Fitting a nanobody to a CARD domain-containing protein

The site on this CARD domain-containing protein from Percomorphaceae posed a problem of mixed chemistry. Leucine and alanine side chains formed a small greasy patch on its helices, surrounded by glutamines and by charges of both signs. A nanobody had to cover the patch while living with that polar rim.

The target sequence was: MSRLLTVRSQFIERVSEPVLNKLLDKLLQQRVINDQEMESVRSQQSRADKARDVMDTVRRKGREARLLLIAALCEEDRCLSTELNLNEDRLGKSL

The starting nanobody was: QVQLVESGGGLVQPGRSLRLSCAASGYSVSIFKNAWYRQAPGKQRELVASIDNRGSTEYADSVKGRFTISRDNGKNTVYLQMNSLKPEDTAVYYCNVAGTEYWGQGTQVTVSS

The predicted pose of the binder on its target:
């Protein structure tokens, strides 16, 4: 079970729009998402819907895409990633 | 496909130098933060050095002035230059992307007289 599914609802509820924009920029630059997917997220009416669209888009793309979203979040919002046990300071490493 | 492969470890005498390499694939080292950690027997894994997407670096106090993190974006590789090695630098060194659960296999560095 992917770690993103486990934290899905808290990510949607808690990620700020400024952080979400930074995540999207990294994901586009790394080609995890394409321009059409970026446009789809931007067309959403609310912050929560944008977060939902990003999360579910990345989850559909597989393990490597999910890991890169986690990497982006760990860099752009350390507090949230720590609270969700997504970074190294928790013993939830891949072992 | 994200993969991190550390190399360059070995047995060296105190005062000598080693250069560690982390060959990354599946992501660009220029887009994400990369870090070196180390773990000595019976101790917790600790951050040694990091380099972010803008090239800004951070170092643990115990290695400042002796270790240098760098990267080669064309080779998608992160380096750790370790000078003036001490016995307390003995550890397995790990490469990591952005503090995630994704780690390389590690490379052993042993500093012994």
């Amino acid at each position: 079970m992917s770690r993103l599914l486990t934290v899905r609802s808290q990510f949607i509820e808690r990620v700020s729009e400024p952080v979400l924009n930074k995540l999207l920029d990294k994901l586009l630059q790394q080609r995890v998402i394409n321009d059409q997917e970026m446009e789809s997220v931007r067309s959403q009416q609310s912050r929560a819907d944008k977060a939902r669209d990003v999360m579910d888009t990345v989850r559909r793309k597989g393990r490597e895409a999910r890991l890169l979203l986690i990497a982006a979040l760990c860099e752009e919002d350390r507090c949230l990633s720590t609270e969700l046990n997504l970074n190294e300071d928790r013993l939830g490493k891949s072992l | 496909q994200v993969q991190l492969v550390e190399s360059g470890g070995g047995l060296v005498q105190p005062g000598r130098s080693l250069r560690l390499s982390c060959a990354a694939s599946g992501y660009s080292v220029s887009i994400f933060k990369n870090a070196w950690y180390r773990q000595a027997p019976g101790k917790q894994r600790e951050l040694v050095a990091s380099i972010d997407n803008r090239g800004s670096t951070e170092y643990a106090d115990s290695v400042k002035g002796r270790f240098t993190i760098s990267r080669d974006n064309g080779k998608n590789t992160v380096y750790l230059q370790m000078n003036s090695l001490k016995p307390e630098d003995t550890a397995v060194y790990y490469c990591n992307v952005a503090g995630t659960e994704y780690w390389g296999q590690g490379t052993q560095v042993t500093v012994s007289s």

Residues are numbered sequentially along each chain, without an antibody scheme. Every structure and binding outcome here came from prediction, and none was measured.

At the start, the binder's Phe32 lay against the target's Gln30, Leu68, Ala71 and Ala72, while its Thr100 and Tyr102 met target Leu67. Each trial was built on, and compared with, the best design so far, called the reference.

Trial 1. Binder Ile31, in CDR1, was changed to Leu. The isoleucine had rested against the target's Gln29 and Gln30, with a backbone hydrogen bond to Lys26. The result was a large predicted loss, and no reliable bound arrangement emerged. Leucine is the same size but branches farther from the backbone, so shape probably mattered here.

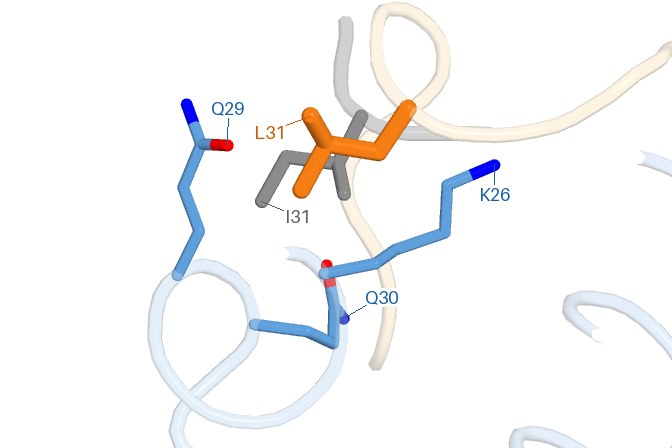
Binder Ile31 to Leu near target Lys26, Gln29 and Gln30, with the old side chain gray, the new one orange and target residues blue. Throughout, dashed lines are the polar contacts of just the one model drawn; some don't hold up in repeat predictions, and the text doesn't count them.

Trial 2. Two binder changes came together, Tyr27 to Glu and Val97 to Pro. The tyrosine had grazed target Gln30 and Leu68, and the valine had just reached Ala71. Predicted binding was far weaker, with no trustworthy placement. A charge near the greasy patch or a proline constraining the base of CDR3 could each have been responsible.

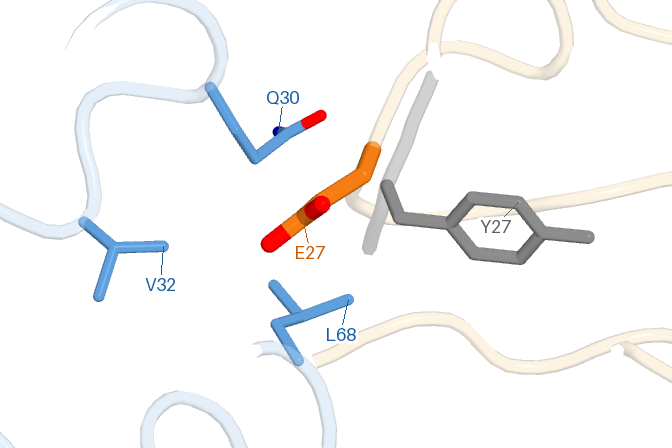
Binder Tyr27 to Glu, overlaid on the reference pose, with target Gln30, Val32 and Leu68.

Trial 3. In the binder's CDR3, Glu101, which had leaned on target Lys93, became Asp. This was computed to be favorable, and the variant became the reference. Asp101 formed a salt bridge with target Arg3, although binder Tyr37 lost its contact with Glu88. The shorter side chain apparently put the same charge in a more useful place.

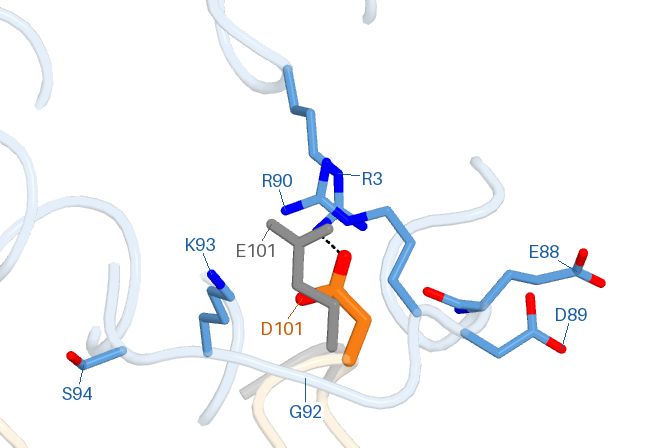
Binder Glu101 to Asp, with target residues including Arg3, Glu88 and Lys93.

Trial 4. The binder took Phe32 to Lys, Gly99 to Asp and Tyr102 to Phe. Phe32 had covered the target's patch, Gly99 had lightly brushed Cys74 and Asn87, and Tyr102 had rested on Leu67. Together they were computed to be highly unfavorable, leaving the complex unresolved. Putting lysine on a hydrophobic surface was a plausible cause, though it was never tested alone.

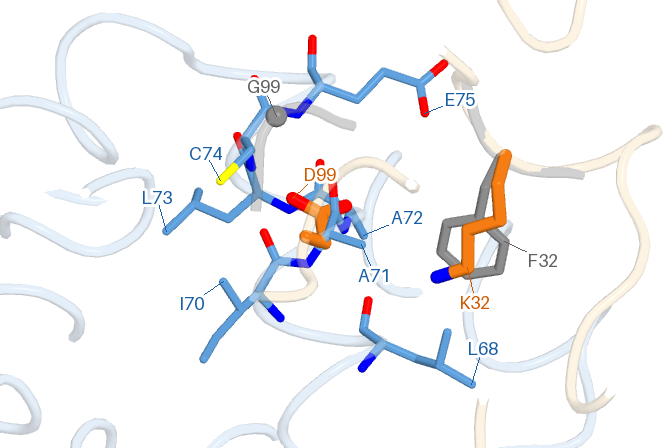
Binder Phe32 to Lys and Gly99 to Asp, overlaid on the reference pose, with target Leu68, Ala71, Ala72 and Cys74.

Trial 5. Binder Gly99, in marginal contact with target Cys74 and Asn87, was changed to Tyr. Predicted binding was weaker. The ring settled against target Ala71, Cys74 and Asn87, and the tyrosine hydrogen-bonded to Arg78, but the nanobody shifted. Binder Lys33 lost its backbone bond to Glu75, Asp52 approached that same acid, and Gln1 and Tyr27 lost packing. In this setting, accommodating the ring seemed to cost more than it returned.

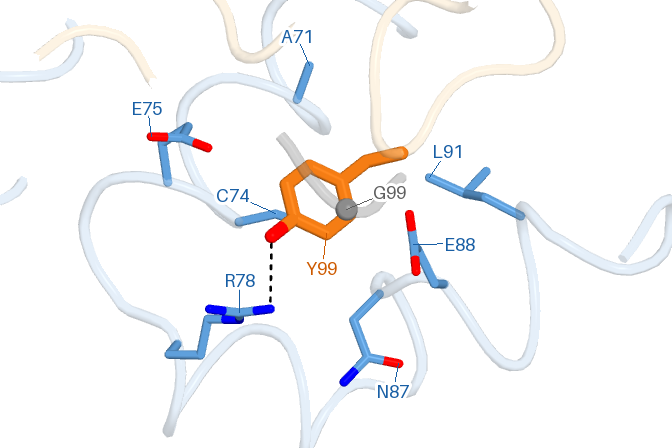
Binder Gly99 to Tyr, with target residues including Ala71, Cys74, Arg78 and Asn87.

Trial 6. The change was binder Tyr27 to Ser, at a position that lay against target Leu68 in the reference. A large predicted loss followed, with no dependable docking. So modest a contact hardly explained it, and the ring may also have supported the shape of CDR1.

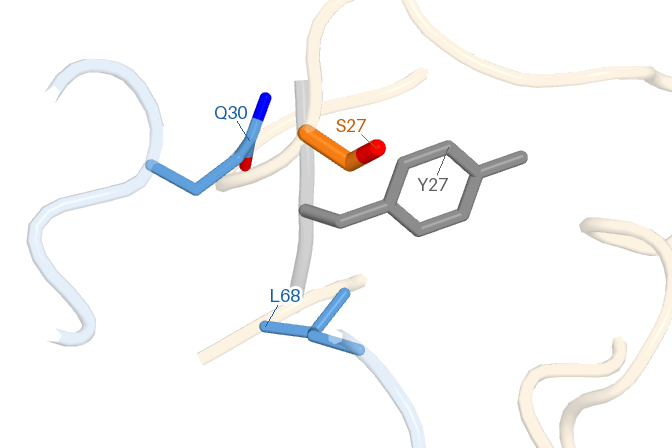
Binder Tyr27 to Ser, beside target Gln30 and Leu68.

Trial 7. Binder Ile31 to Leu was tried on the Asp101 background, where the isoleucine touched target Lys26, Gln29 and Gln30. Predicted binding was much weaker, and the nanobody found no convincing position. The salt bridge at the other side of the interface evidently could not compensate.

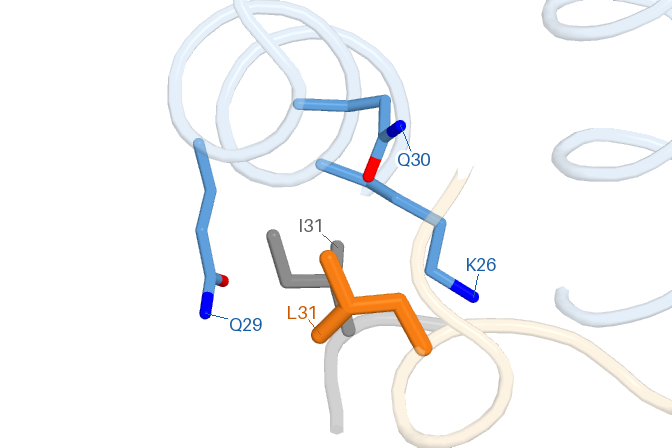
Binder Ile31 to Leu, with target Lys26, Gln29 and Gln30.

Trial 8. Binder Tyr102, which sat on target Leu67, became Leu. The swap was computed to be strongly unfavorable. Leucine still reached Leu67, but binder Asp101 lost its bridge to Arg3, Lys33 stopped packing on Glu75, and Asp52 came near that glutamate. Touching Leu67 was apparently not enough, perhaps because this side chain also helped position its neighbors.

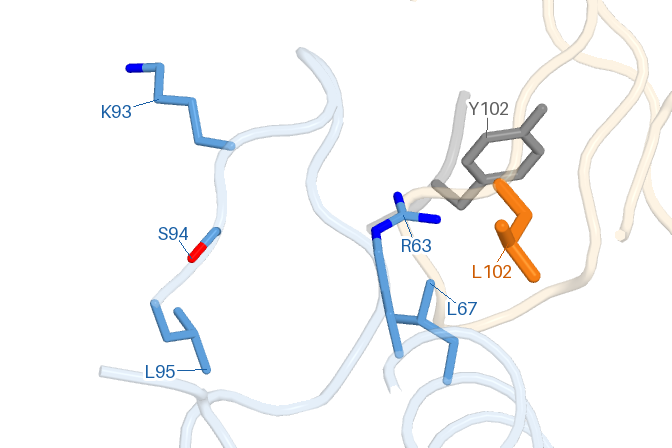
Binder Tyr102 to Leu, with target residues including Arg63 and Leu67.

Trial 9. Binder Ile31 to Leu was paired with Thr100 to Phe. Ile31 had met target Lys26, Gln29 and Gln30, while Thr100 had nestled against Leu67, Ile70 and Ala71. The pair gave a large predicted loss and no credible complex. Since Leu31 had done as much alone, little could be learned about the phenylalanine.

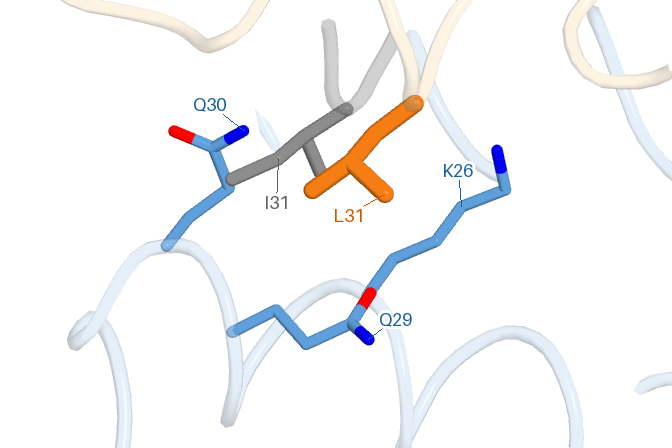
Binder Ile31 to Leu, facing target Lys26, Gln29 and Gln30.

Trial 10. The binder changes were Ser28 to Thr, Val97 to Phe and Gly99 to Asp. Ser28 had made a backbone hydrogen bond to target Gln30, Val97 had skimmed Ala71, and Gly99 had skimmed Cys74 and Asn87. Predicted binding came out weaker. Thr28 kept the bond, Phe97 reached Leu67 and Ala71, and Asp99 paired with Arg78. However, the binder moved, giving up the Asp101 bridge to Arg3 and the Tyr27 contact with Leu68. The new contacts may not have repaid that rearrangement.

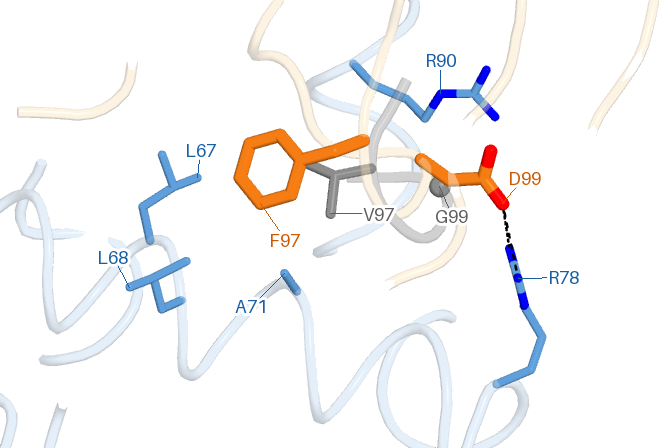
Binder Gly99 to Asp and Val97 to Phe, with target residues including Leu67, Ala71 and Arg78.

Trial 11. Binder Tyr27 to Asp came with Asp101 to Tyr. The old residues had touched target Leu68 and formed the salt bridge with Arg3, respectively. Predicted binding was far weaker, and the placement was uncertain. Removing either the CDR1 ring or the bridging acid could have contributed.

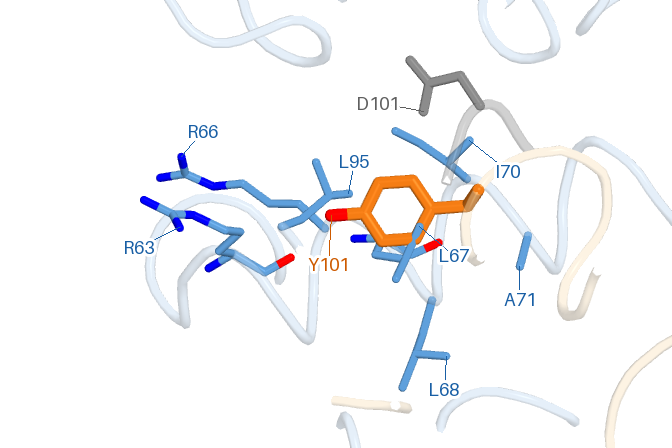
Binder Asp101 to Tyr, overlaid on the reference pose, with target residues including Arg63, Leu67 and Ile70.

Trial 12. The binder received Ser28 to Gln, Asn53 to Ser and Gly99 to Tyr. Ser28 had bonded through its backbone to target Gln30, Asn53 in CDR2 had scarcely reached Lys26 and Glu75, and Gly99 had grazed Cys74 and Asn87. This was a predicted gain, and all three were carried forward.

In a shifted pose, Gln28 added a hydrogen bond to the backbone of target Gln29, Ser53 bonded to Lys26 and Glu75, and Tyr99 lay on Ala71, Cys74 and Asn87. Binder Gly26 gained a backbone bond to Gln30, while Gln1, Tyr27 and Lys33 lost packing and Asp52 neared Glu75. Tyr99 alone had been unfavorable, so its partners' hydrogen bonds probably tipped the balance, though neither partner was isolated.

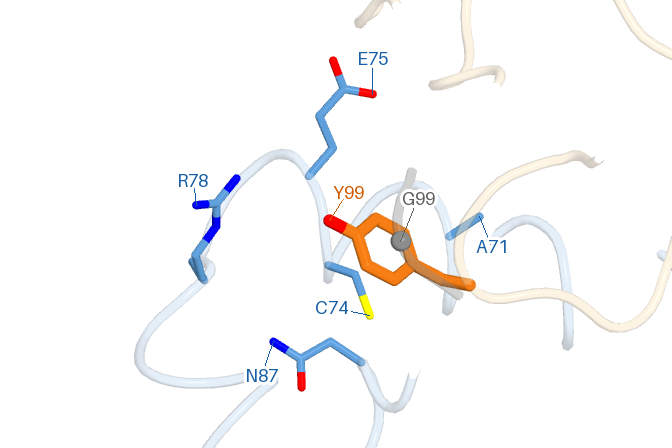
Binder Gly99 to Tyr, with target Ala71, Cys74, Glu75, Arg78 and Asn87.

Trial 13. Binder Gln28 to Gly was combined with Tyr102 to Arg. The glutamine had hydrogen-bonded to target Gln29 and Gln30, and the tyrosine had rested on Leu67. Predicted binding was stronger, making this the new reference.

Gly28 kept the backbone bond to Gln30. Arg102 still lay on Leu67 and added a salt bridge with target Glu64, despite nearby Arg63. As the pose adjusted, binder Val2 met Leu67, Lys33 regained Glu75, and Ala98 replaced Tyr99 on Ala71, while Gly26 lost its bond. Arginine plausibly offered both a greasy stem and a charged tip, which leucine could not, but the two changes shared the credit.

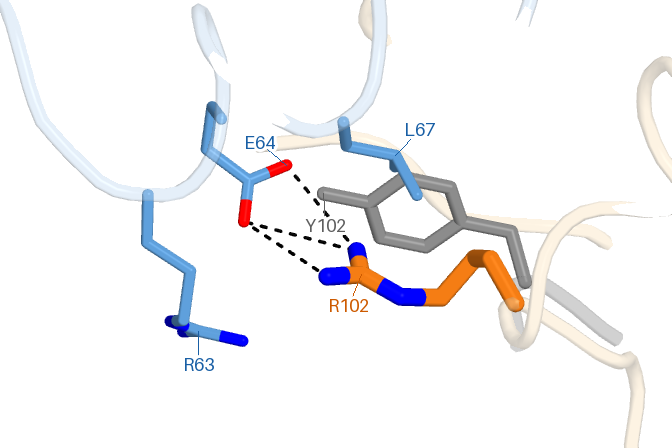
Binder Tyr102 to Arg, with target Arg63, Glu64 and Leu67.

Trial 14. The changes were binder Gly28 to Asp and Thr100 to Ser. Gly28 had held the backbone bond to target Gln30, and Thr100 had touched Leu67, Ile70 and Ala71. They were computed to be unfavorable. Asp28 preserved the bond, but Ser100 retained only Leu67. Binder Phe32 and Ala98 left Ala71 and Val2 left Leu67, though Tyr99 gained Cys74. Losing threonine's methyl group may have loosened the packing, but a cost from Asp28 could not be excluded.

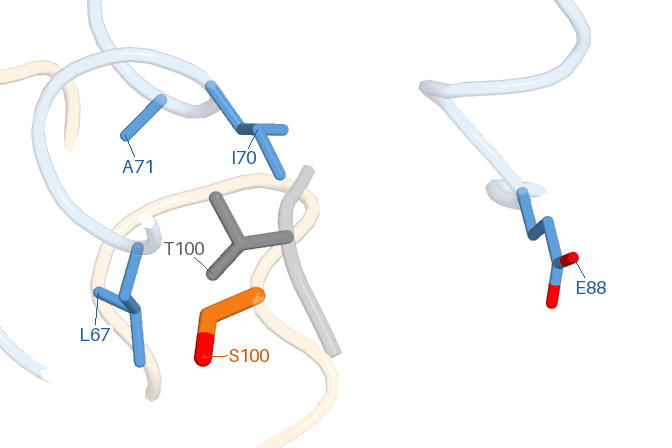
Binder Thr100 to Ser, with target Leu67, Ile70, Ala71 and Glu88.

Trial 15. Binder Gly26 to Ala accompanied Arg102 to Gly. Gly26 had been at the fringe of target Gln30 and Leu68, whereas Arg102 had engaged Glu64 and Leu67. The predicted loss was large, and no reliable pose remained. Removing the arginine's packing and charge together was the likelier cause, although alanine might also have strained CDR1.

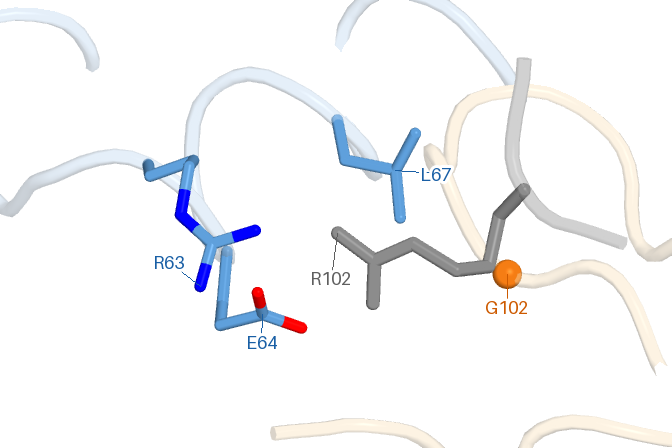
Binder Arg102 to Gly, overlaid on the reference pose, with target Arg63, Glu64 and Leu67.

Trial 16. Binder Ile31 to Leu was tested in the current reference, where isoleucine still lay against target Lys26, Gln29 and Gln30. Predicted binding was weaker, though this time a pose survived. Leu31 kept the backbone bond to Lys26 but no longer packed against it. Binder Val2, Lys33 and Ala98 also lost packing, while Tyr99 gained Cys74 and Glu75. Again, isoleucine's shape seemed the better fit.

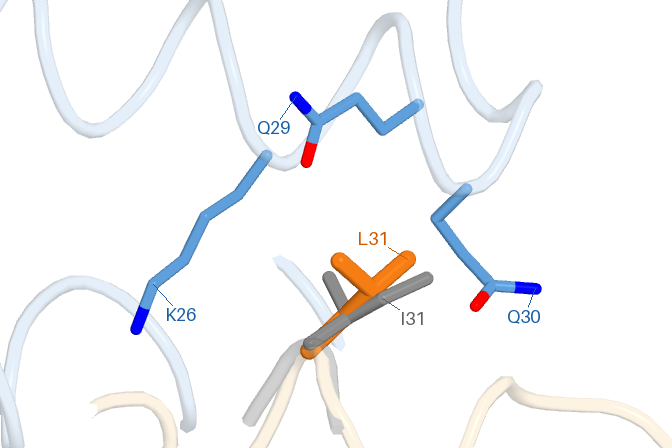
Binder Ile31 to Leu, next to target Lys26, Gln29 and Gln30.

The best design came from trial 13, carrying Gly28, Ser53, Tyr99, Asp101 and Arg102. Its predicted binding was far stronger than that of the start, and its interface was modelled with confidence.

Its sequence was: QVQLVESGGGLVQPGRSLRLSCAASGYGVSIFKNAWYRQAPGKQRELVASIDSRGSTEYADSVKGRFTISRDNGKNTVYLQMNSLKPEDTAVYYCNVAYTDRWGQGTQVTVSS

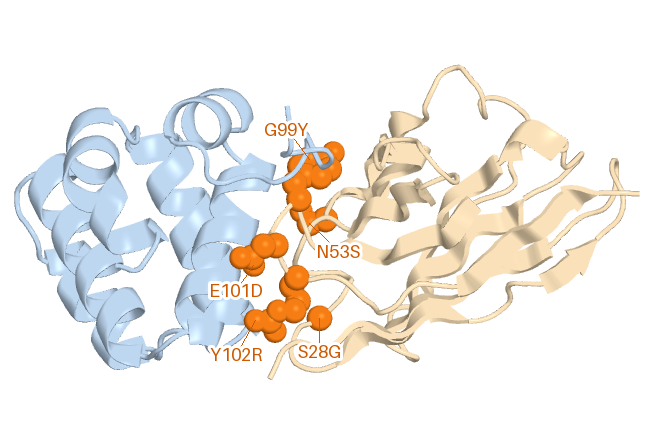
The final complex, with the target pale blue, the binder pale orange and side chains differing from the start as orange spheres.

For this target, the predictions favored close nonpolar cover of Leu67, Leu68, Ile70, Ala71 and Ala72, supplied chiefly by binder Phe32 and Thr100. They favored isoleucine at binder position 31, against target Lys26, Gln29 and Gln30, and keeping the aromatic Tyr27. Position 28 bonded to Gln30 through its backbone and needed no side chain to do so.

Around the rim, the favored designs matched charges, with binder Asp101 facing target Arg3 and Arg102 reaching across Leu67 to Glu64. The small, polar Ser53 linked Lys26 and Glu75, and in the final model binder Arg54 and Glu58 paired with Glu76 and Arg78. Tyr99, finally lying by target Arg78 and the loop from Asn87 to Asp89, was favored only in company.

The predictions argued against leucine at binder positions 31 or 102 and serine at 27. Less directly, they discouraged placing a charge on the greasy patch, trimming Thr100, or adding contacts at the expense of the salt bridge to Arg3.